The target is molybdopterin-guanine dinucleotide biosynthesis protein B, from bacteria.

Target sequence: MLTVTPPLLGFCAYSGTGKTTLLTRLIPVLNRNGLKIGLVKHAHHQFDIDQPGKDSYELRKAGACEMMVASAKRWALVHESPEKKYDPSLEELLPHLSLSELSLVLVEGFKHEPLEKIELHRPSMGKPLLYPNDSSIIALATDLPPSEKMQLPILDLNDINEIADFIKQRYLKH

Starting minibinder sequence: SEKEERLKFYSQIEQIVKKMKKKRKKGQGSIFKIVLNDNSDDLADFLLKLFSLFDDNDHVVMQFVS

Computed backbone of the complex, before any changes:
């Protein structure tokens, strides 16, 4: 039985490059083009990873405390783990979305997950490029394009419409 | 107004986060599922404000409906 899953697109960058800012600006642009967007945002580090699978299982099984806020146009459901050291995988988070209703899911974090990613890069930060060591990176969004010829698309980090057009062309032309 | 409704929503979530932080053990986090029917011009600013409520232990799953 085949499971229908919308495309997933990740964003990777060193801390402070502006992933969250880019995503918050990208979402309204994609929405206005009629796309139904999901977002998964991950918190990093400081969990005990000795037992990552067990921690993830315990969140789903431990019956997280649920609290809800709802109005005509906005609602939130909050699951609180009664236990600590929880770092859910992308696979564990995705079922919280109504995937069959979405055109695309944007993913912030989950650096090691095997999904296509756009790298954000600001050369002034002095960090190395990620894409040479990560074949899942399909484009580079940068505020200062490299002088050398690159083997992947180069996008202007400051041109949200160019980035949105790239995303539409890659995932939604079909 | 839409701005007032957003501020009310933000305040309600902020109150939940504050309650959880008072009782939260180190390393505890929450999953926030948020559904918004919103395509306004200032949605980006609102999203940044919402995301400022969460810390490194939290995860956000968000869906935009129209």
């Amino acid at each position: 039985m085949l499971t229908v899953t919308p495309p997933l697109l990740g964003f990777c960058a060193y801390s402070g490059t502006g992933k969250t800012t880019l995503l918050t600006r990208l979402i309204p642009v994609l929405n206005r083009n009629g796309l139904k967007i999901g977002l998964v945002k991950h918190a990093h580090h400081q969990f005990d990873i000795d037992q990552p699978g067990k921690d993830s299982y315990e969140l789903r099984k431990a019956g997280a405390c649920e609290m809800m806020v709802a109005s005509a146009k906005r609602w939130a459901l909050v699951h609180e783990s009664p236990e600590k050291k929880y770092d859910p995988s992308l696979e564990e988070l995705l079922p919280h979305l109504s995937l069959s209703e979405l055109s695309l899911v944007l993913v912030e974090g989950f650096k090691h997950e095997p999904l296509e990613k756009i790298e954000l890069h600001r050369p002034s930060m002095g960090k190395p490029l990620l894409y040479p060591n990560d074949s899942s990176i399909i484009a580079l969004a940068t505020d200062l394009p490299p002088s050398e010829k690159m083997q992947l698309p180069i996008l202007d980090l400051n041109d949200i419409n160019e980035i949105a057009d790239f995303i539409k062309q890659r995932y939604l032309k079909h | 107004s839409e701005k007032e409704e957003r501020l009310k929503f933000y305040s309600q979530i902020e109150q939940i986060v504050k309650k959880m932080k008072k009782k939260r053990k180190k390393g505890q986090g929450s999953i926030f599922k948020i559904v918004l029917n919103d395509n306004s011009d200032d949605l980006a600013d609102f999203l940044l404000k919402l995301f400022s409520l969460f810390d490194d232990n939290d995860h956000v799953v968000m869906q935009f409906v129209s």

Nothing here was measured: all structures and effects on binding are a model's predictions.

The first trial makes the replacements E5D, N37E, L47G and H59R in the starting binder. Of the two, this variant and its parent (the best design so far), the parent is predicted to bind far better. In the binder's second helix, L47 rests against target T24 and I27, whereas glycine only grazes T24. Binder R59 gains a salt bridge to target D87 but gives up histidine's packing on P88 and L93. Either loss of packing could contribute, as could glycine's tendency to loosen helices.

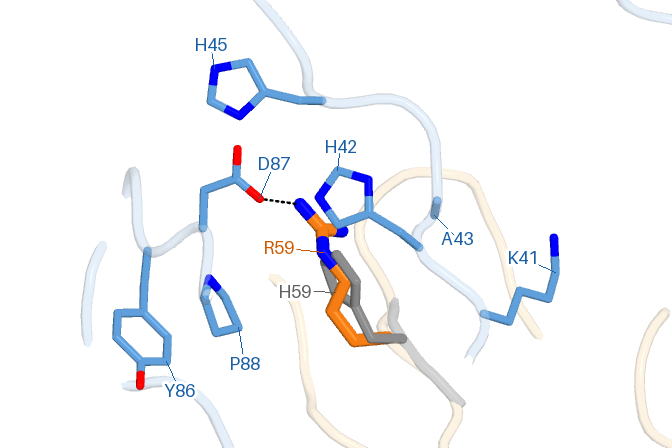
H59R near target H42, D87 and P88, with the old side chain gray, the new one orange and target residues blue. Here and below, any dashes link polar atoms that lie close in one sampled model; the text counts only contacts that most of the models share.

The next trial combines F9V, I13V, V61E and F64Y, which seem to hurt predicted binding badly. The parent's F9 covers target V69, R74, W75 and A76, and its V61 sits against target L93, H96 and L97. Shrinking the first and charging the second plausibly spoils two largely nonpolar patches, but the variant cannot be placed reliably on the target, so its contacts are unknown.

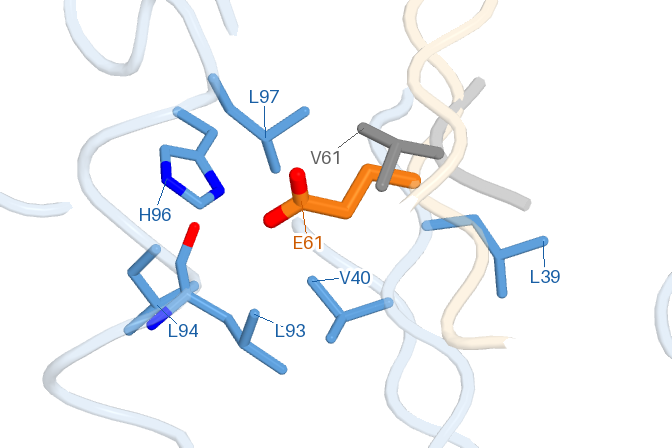
V61E near target L93, H96 and L97.

Together, Q12M, I13E, D58F and F64Q appear to diminish modelled affinity sharply. In the parent, I13 touches target A76, and F64 lies on target I27 and I37. Polar side chains may suit these greasy surfaces poorly, though again there is no dependable structure to inspect.

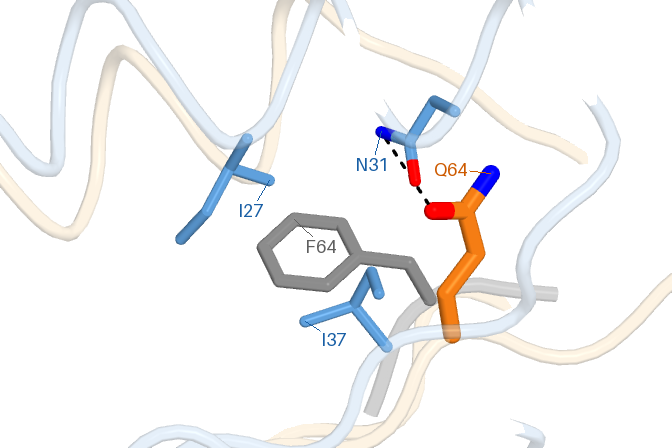
F64Q near target I27, N31 and I37.

For Q28R alone, there is reason to expect neither stronger nor weaker binding. This binder loop residue trades a hydrogen bond to the backbone of target S81 for packing on E83. The exchange looks about even, and the parent stays.

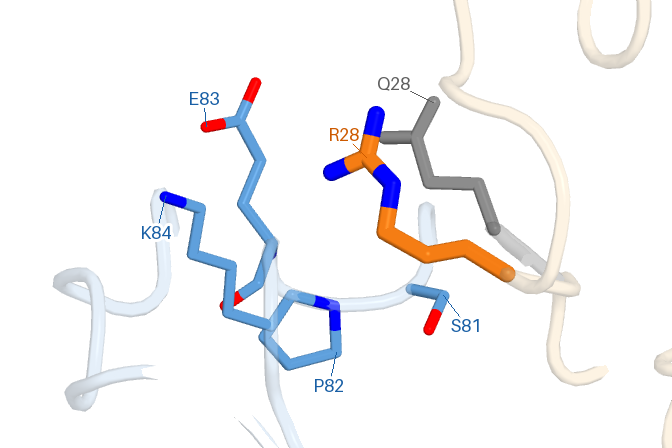
Q28R beside target S81, P82 and E83.

Between the parent and a variant carrying N37V, V60I and Q63W, the better predicted binder is the parent. Binder positions 37 and 60 keep their backbone hydrogen bonds. The binder's Q63 hydrogen-bonds to target E101 and the S98 backbone, while tryptophan offers only packing, on target W75, L97, S98 and L102. The added surface may not repay the lost bonds.

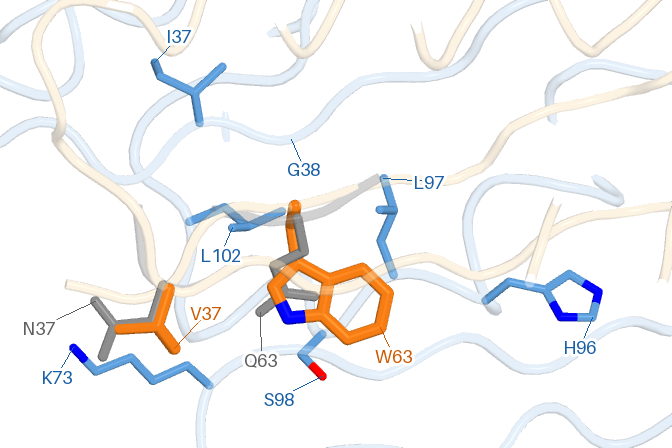
Q63W and N37V with target K73, L97, S98 and L102.

The single replacement H59Y seems to help binding in the model. Histidine, on the binder's second strand, packs against target H42, P88 and L93. Tyrosine keeps those neighbors, reaches target F110 and hydrogen-bonds to D87. A longer aromatic side chain with a hydroxyl tip apparently suits this nonpolar pocket with an acidic rim. The variant becomes the parent.

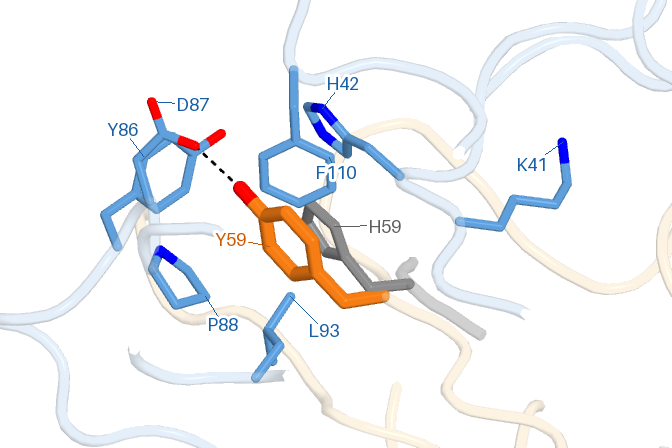
H59Y among target H42, D87, P88, L93 and F110.

K23Q, V35I, A44N and L48Y, tried together, seem to lower predicted affinity. The binder's small A44 fits against target T24 and R25, whereas asparagine makes only glancing contact, and binder Y48 keeps target T24 but loses T20. The backbone bond from binder N37 to target K73 also goes. A poorer seat for the second helix is one possible cause.

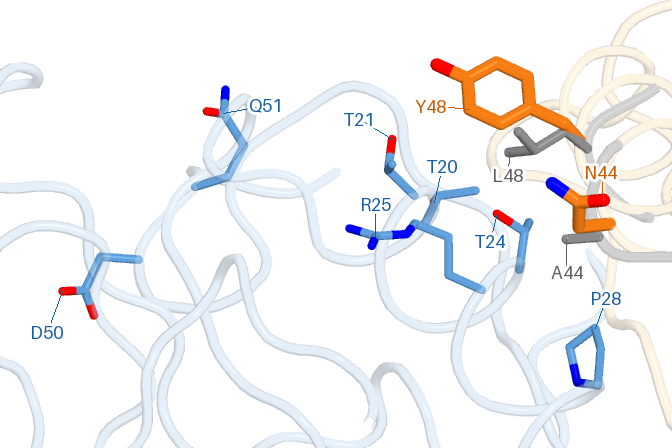
L48Y and A44N facing target T20, T24, R25 and P28.

There is reason to expect that I13W, M20W and F64N make binding weaker. Both tryptophans touch more of the target than their predecessors, but their helix neighbors F9 and I16 lose contact with target A76 and V78, respectively. Binder N64 hydrogen-bonds to target N31 but gives up phenylalanine's packing on I27 and I37. New contacts can thus come at the expense of existing ones.

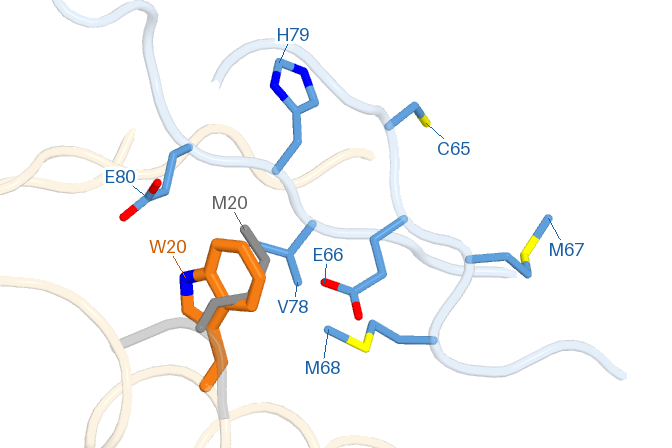
M20W beside target V78, H79 and E80.

The next trial introduces E5F, I16W, A44M and N57H. Of parent and variant, the parent is expected to bind better. Binder position 5 loses its salt bridge to target R74, and W16 spreads onto target C65, E66 and E80. The binder shifts, and its I31 and K33 lose their backbone bonds to target H79 and L77. Extra bulk on the first helix may be prying the first strand away.

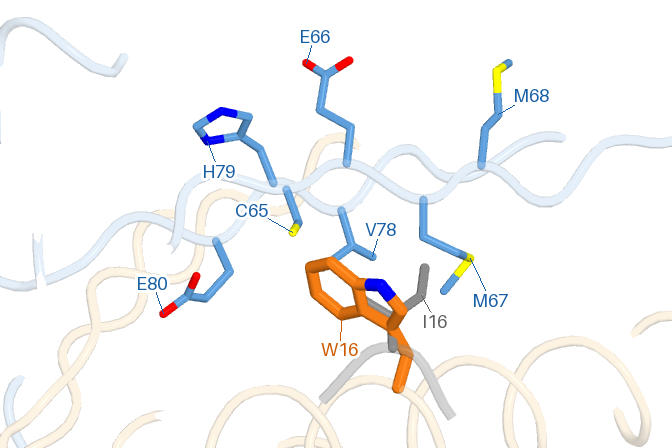
I16W near target C65, E66, M67, V78 and E80.

L48Q on its own seems not to matter for predicted binding. Leucine touches target T20 and T24, and glutamine touches T21 and T24. These partly polar threonines apparently accept either kind of side chain. The parent is kept.

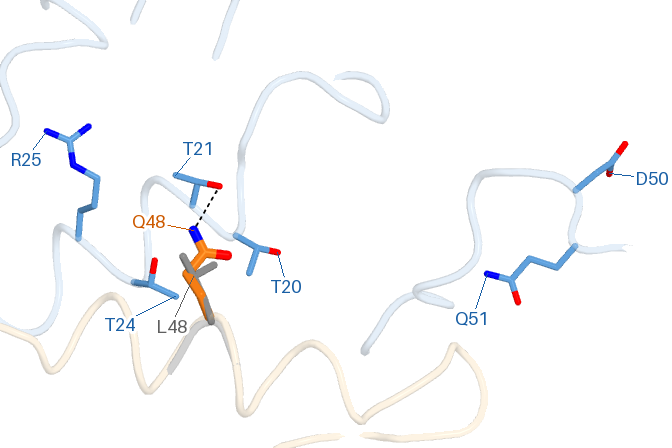
L48Q beside target T20, T21 and T24.

K33Y, L36D, L43V and N57E jointly appear to diminish computed affinity greatly. Binder D36 gains a salt bridge to target R74, but Y33 loses lysine's packing on target W75. Binder E57 pairs with target K84 while also approaching the like-charged D87, and binder F64 no longer packs against target I37. Repulsion and lost packing may outweigh the new salt bridges.

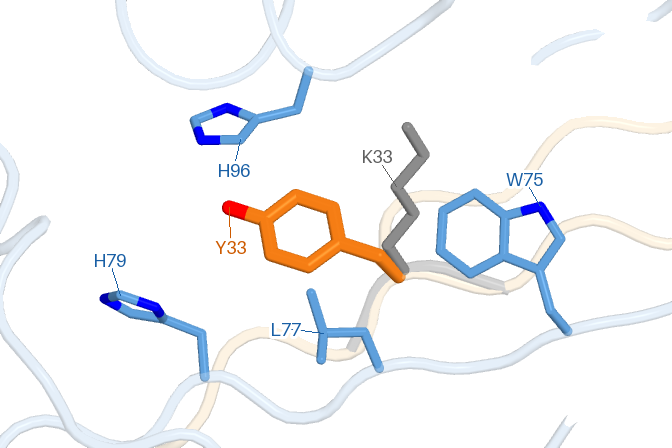
K33Y among target W75, L77, H79 and H96.

With K26E, Q28S, F32Y and L48P, there is reason to expect stronger binding. Binder S28 hydrogen-bonds to target R60 where glutamine bonded to the S81 backbone, and Y32 hydrogen-bonds to target E80 where phenylalanine lay on V78. Binder P48 still touches target T24, and position 26 has no lasting contact before or after. The binder also moves: its first strand loses its old backbone pairings with target W75, L77 and H79, while its G29 pairs with target E83. No single replacement can be credited, and all four pass into the new parent.

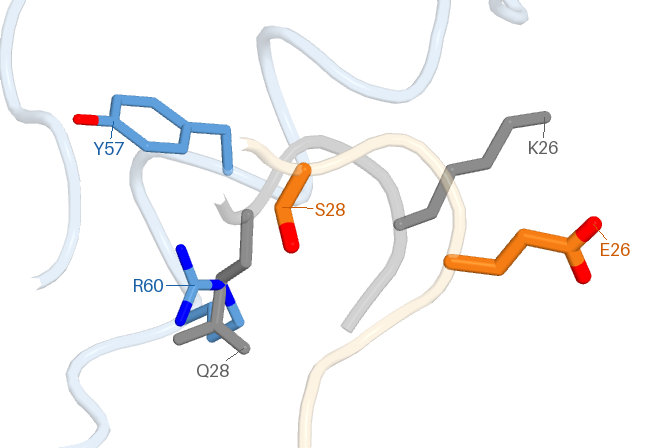
Q28S and K26E near target Y57 and R60, with the old binder laid onto the new pose.

K25P, S28Q and G29T all fall in one binder loop. Of this variant and the parent, the better predicted binder is the variant. P25 keeps contact with target R60, the restored Q28 leaves R60 for target P82 and the E83 backbone, and T29 adds packing on E83 to the existing backbone bond. Proline and threonine may also stiffen the loop, lowering the cost of ordering it. All three are carried forward, in a design whose first strand pairs two residues further along the target than at the start.

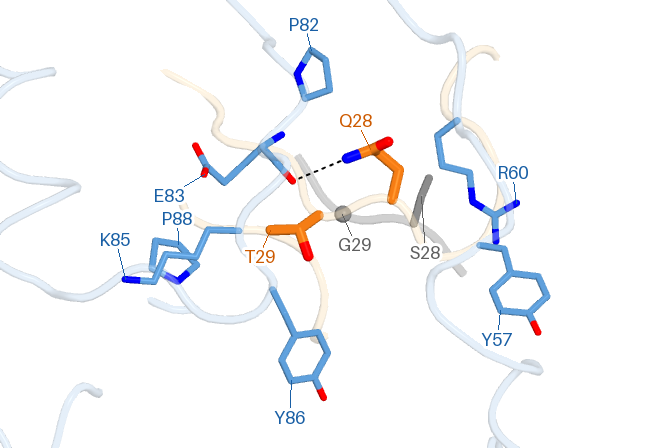
G29T and S28Q with target R60, P82 and E83.

The combination of I31S, Y32F, N37H and Y59N seems to hurt modelled binding severely. Binder positions 32 and 37 keep their contacts, but S31 loses isoleucine's packing on target L93 and H96. Binder N59 loses target H42, D87 and F110, the latter two being the partners tyrosine had added. Smaller polar residues probably leave the area around target L93 underfilled.

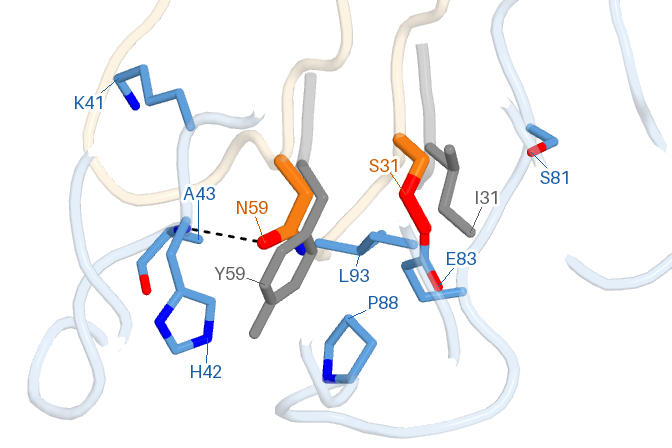
Y59N and I31S with target A43, E83, P88 and L93.

E26K, a lone reversion, seems to reduce predicted affinity steeply. Neither side chain holds a stable contact with the target, so direct contacts do not explain the result. Elsewhere, binder F9, I16 and M20 lose packing on target A76, V78 and E66, respectively, while other contacts form. The charge reversal may act indirectly, perhaps through the lysine-rich stretch around it.

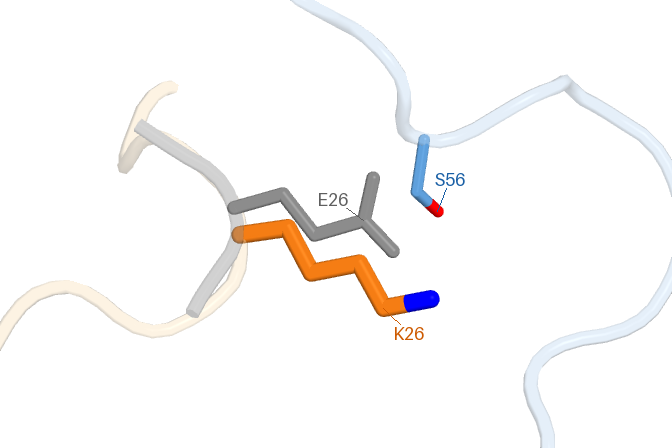
E26K with target S56.

There is reason to expect that E2D, F9H, D41E and L43S make binding much weaker. Binder D2 keeps its salt bridge to target R74 but not to K73, and H9 loses phenylalanine's hold on target V69 and A76. On the second helix, position 41 loses its salt bridge to target R32, and serine only brushes target P28 where leucine packed. Losses on both helices probably add up.

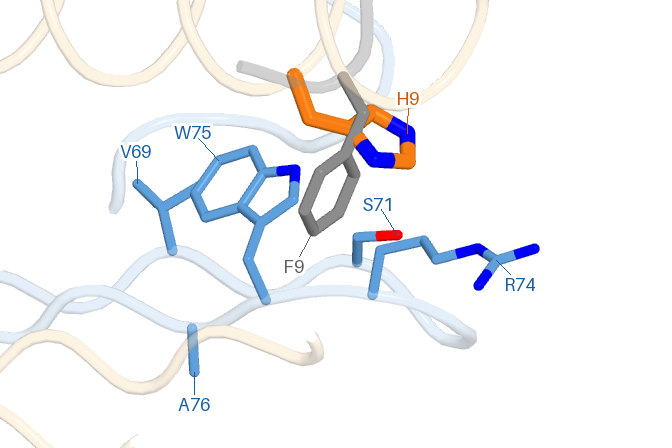
F9H among target V69, R74, W75 and A76.

Of the parent and the I16E variant, neither is the better predicted binder. Isoleucine lies on target M67, V69 and V78, while glutamate keeps only M67. Binder I13 picks up the contact with target V69, which may offset the loss. The parent remains.

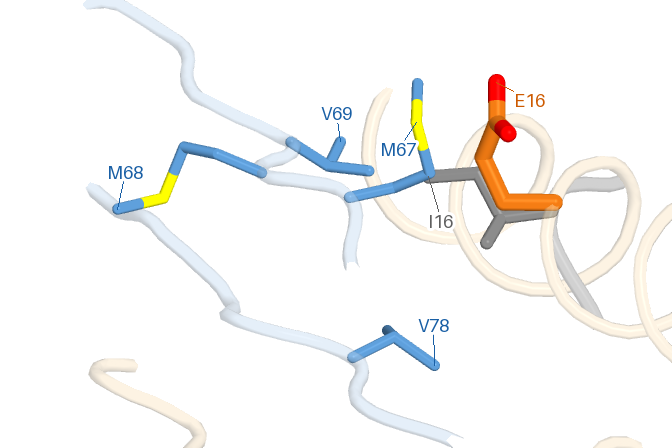
I16E near target M67, V69 and V78.

The loop replacement D56E seems to hurt computed binding greatly. The binder's aspartate packs against target H44 and hydrogen-bonds to it, whereas glutamate retains only the backbone hydrogen bond to target H42. The charge is unchanged, so the extra methylene probably misplaces the carboxylate, although more distant contacts change too.

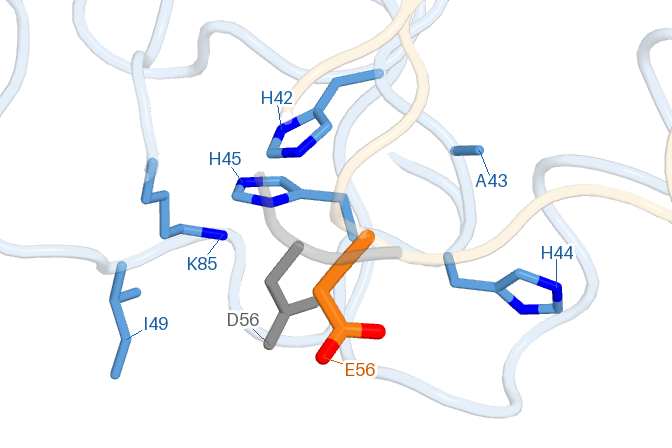
D56E beside target H42, H44 and H45.

M20I, P25K, T29G and V35I together seem to diminish predicted affinity. Binder M20 spans target C65, E66, M67 and V78, whereas isoleucine reaches only C65 and E80. In the binder's loop, K25 merely skims target R60, and G29 loses threonine's packing on target E83. These losses may outweigh the contact that binder I35 gains with target L77.

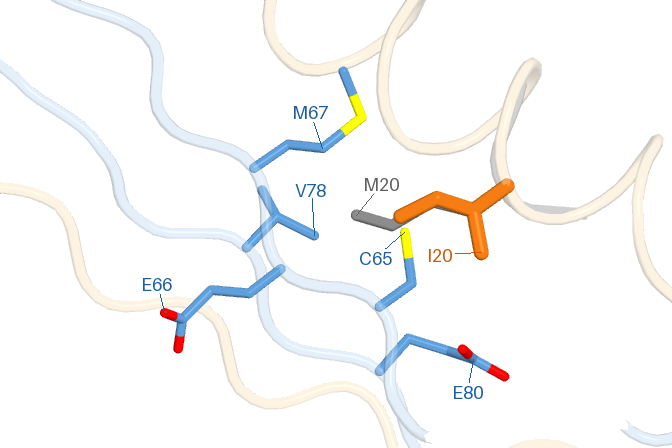
M20I near target C65, E66, M67, V78 and E80.

The best design overall is therefore the standing parent, which differs from the start by K25P, K26E, G29T, F32Y, L48P and H59Y. It is predicted to bind far better than the starting binder, and its interface is modelled with confidence.

Final sequence: SEKEERLKFYSQIEQIVKKMKKKRPEGQTSIYKIVLNDNSDDLADFLPKLFSLFDDNDYVVMQFVS

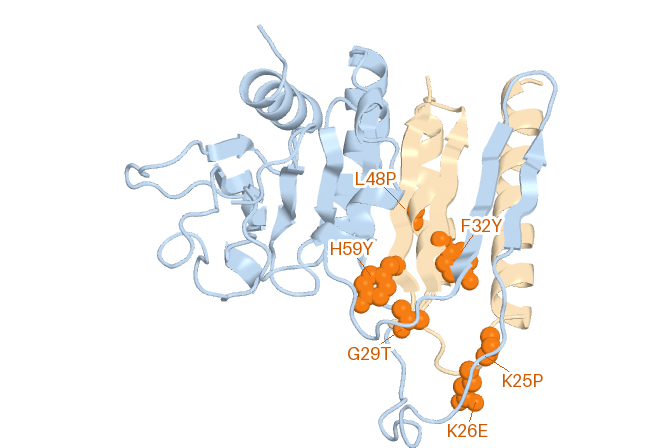
The whole final complex, with the target pale blue, the binder pale orange and the side chains that differ from the start as orange spheres.

The predictions favor a binder that pairs its backbone with two stretches of the target, I37 to A43 and W75 to E83, and covers the adjoining nonpolar patches. The clearest side-chain gain is tyrosine at binder position 59, among target H42, P88, L93 and F110 and bonded to D87. Single replacements also favor aspartate over glutamate at 56, beside target H44, and glutamate over lysine at 26, despite its lack of a steady contact.

Combined replacements give weaker evidence for phenylalanine at binder positions 9 and 64, aliphatic residues at 31, 47 and 61, methionine at 20, a small residue at 44, a hydrogen-bonding one at 63, and proline and threonine at 25 and 29. Positions 16, 28 and 48 tolerate some change. The predictions generally disfavor shrinking the nonpolar anchors or making them polar, adding tryptophans merely for more contact, and gaining salt bridges at the expense of packing.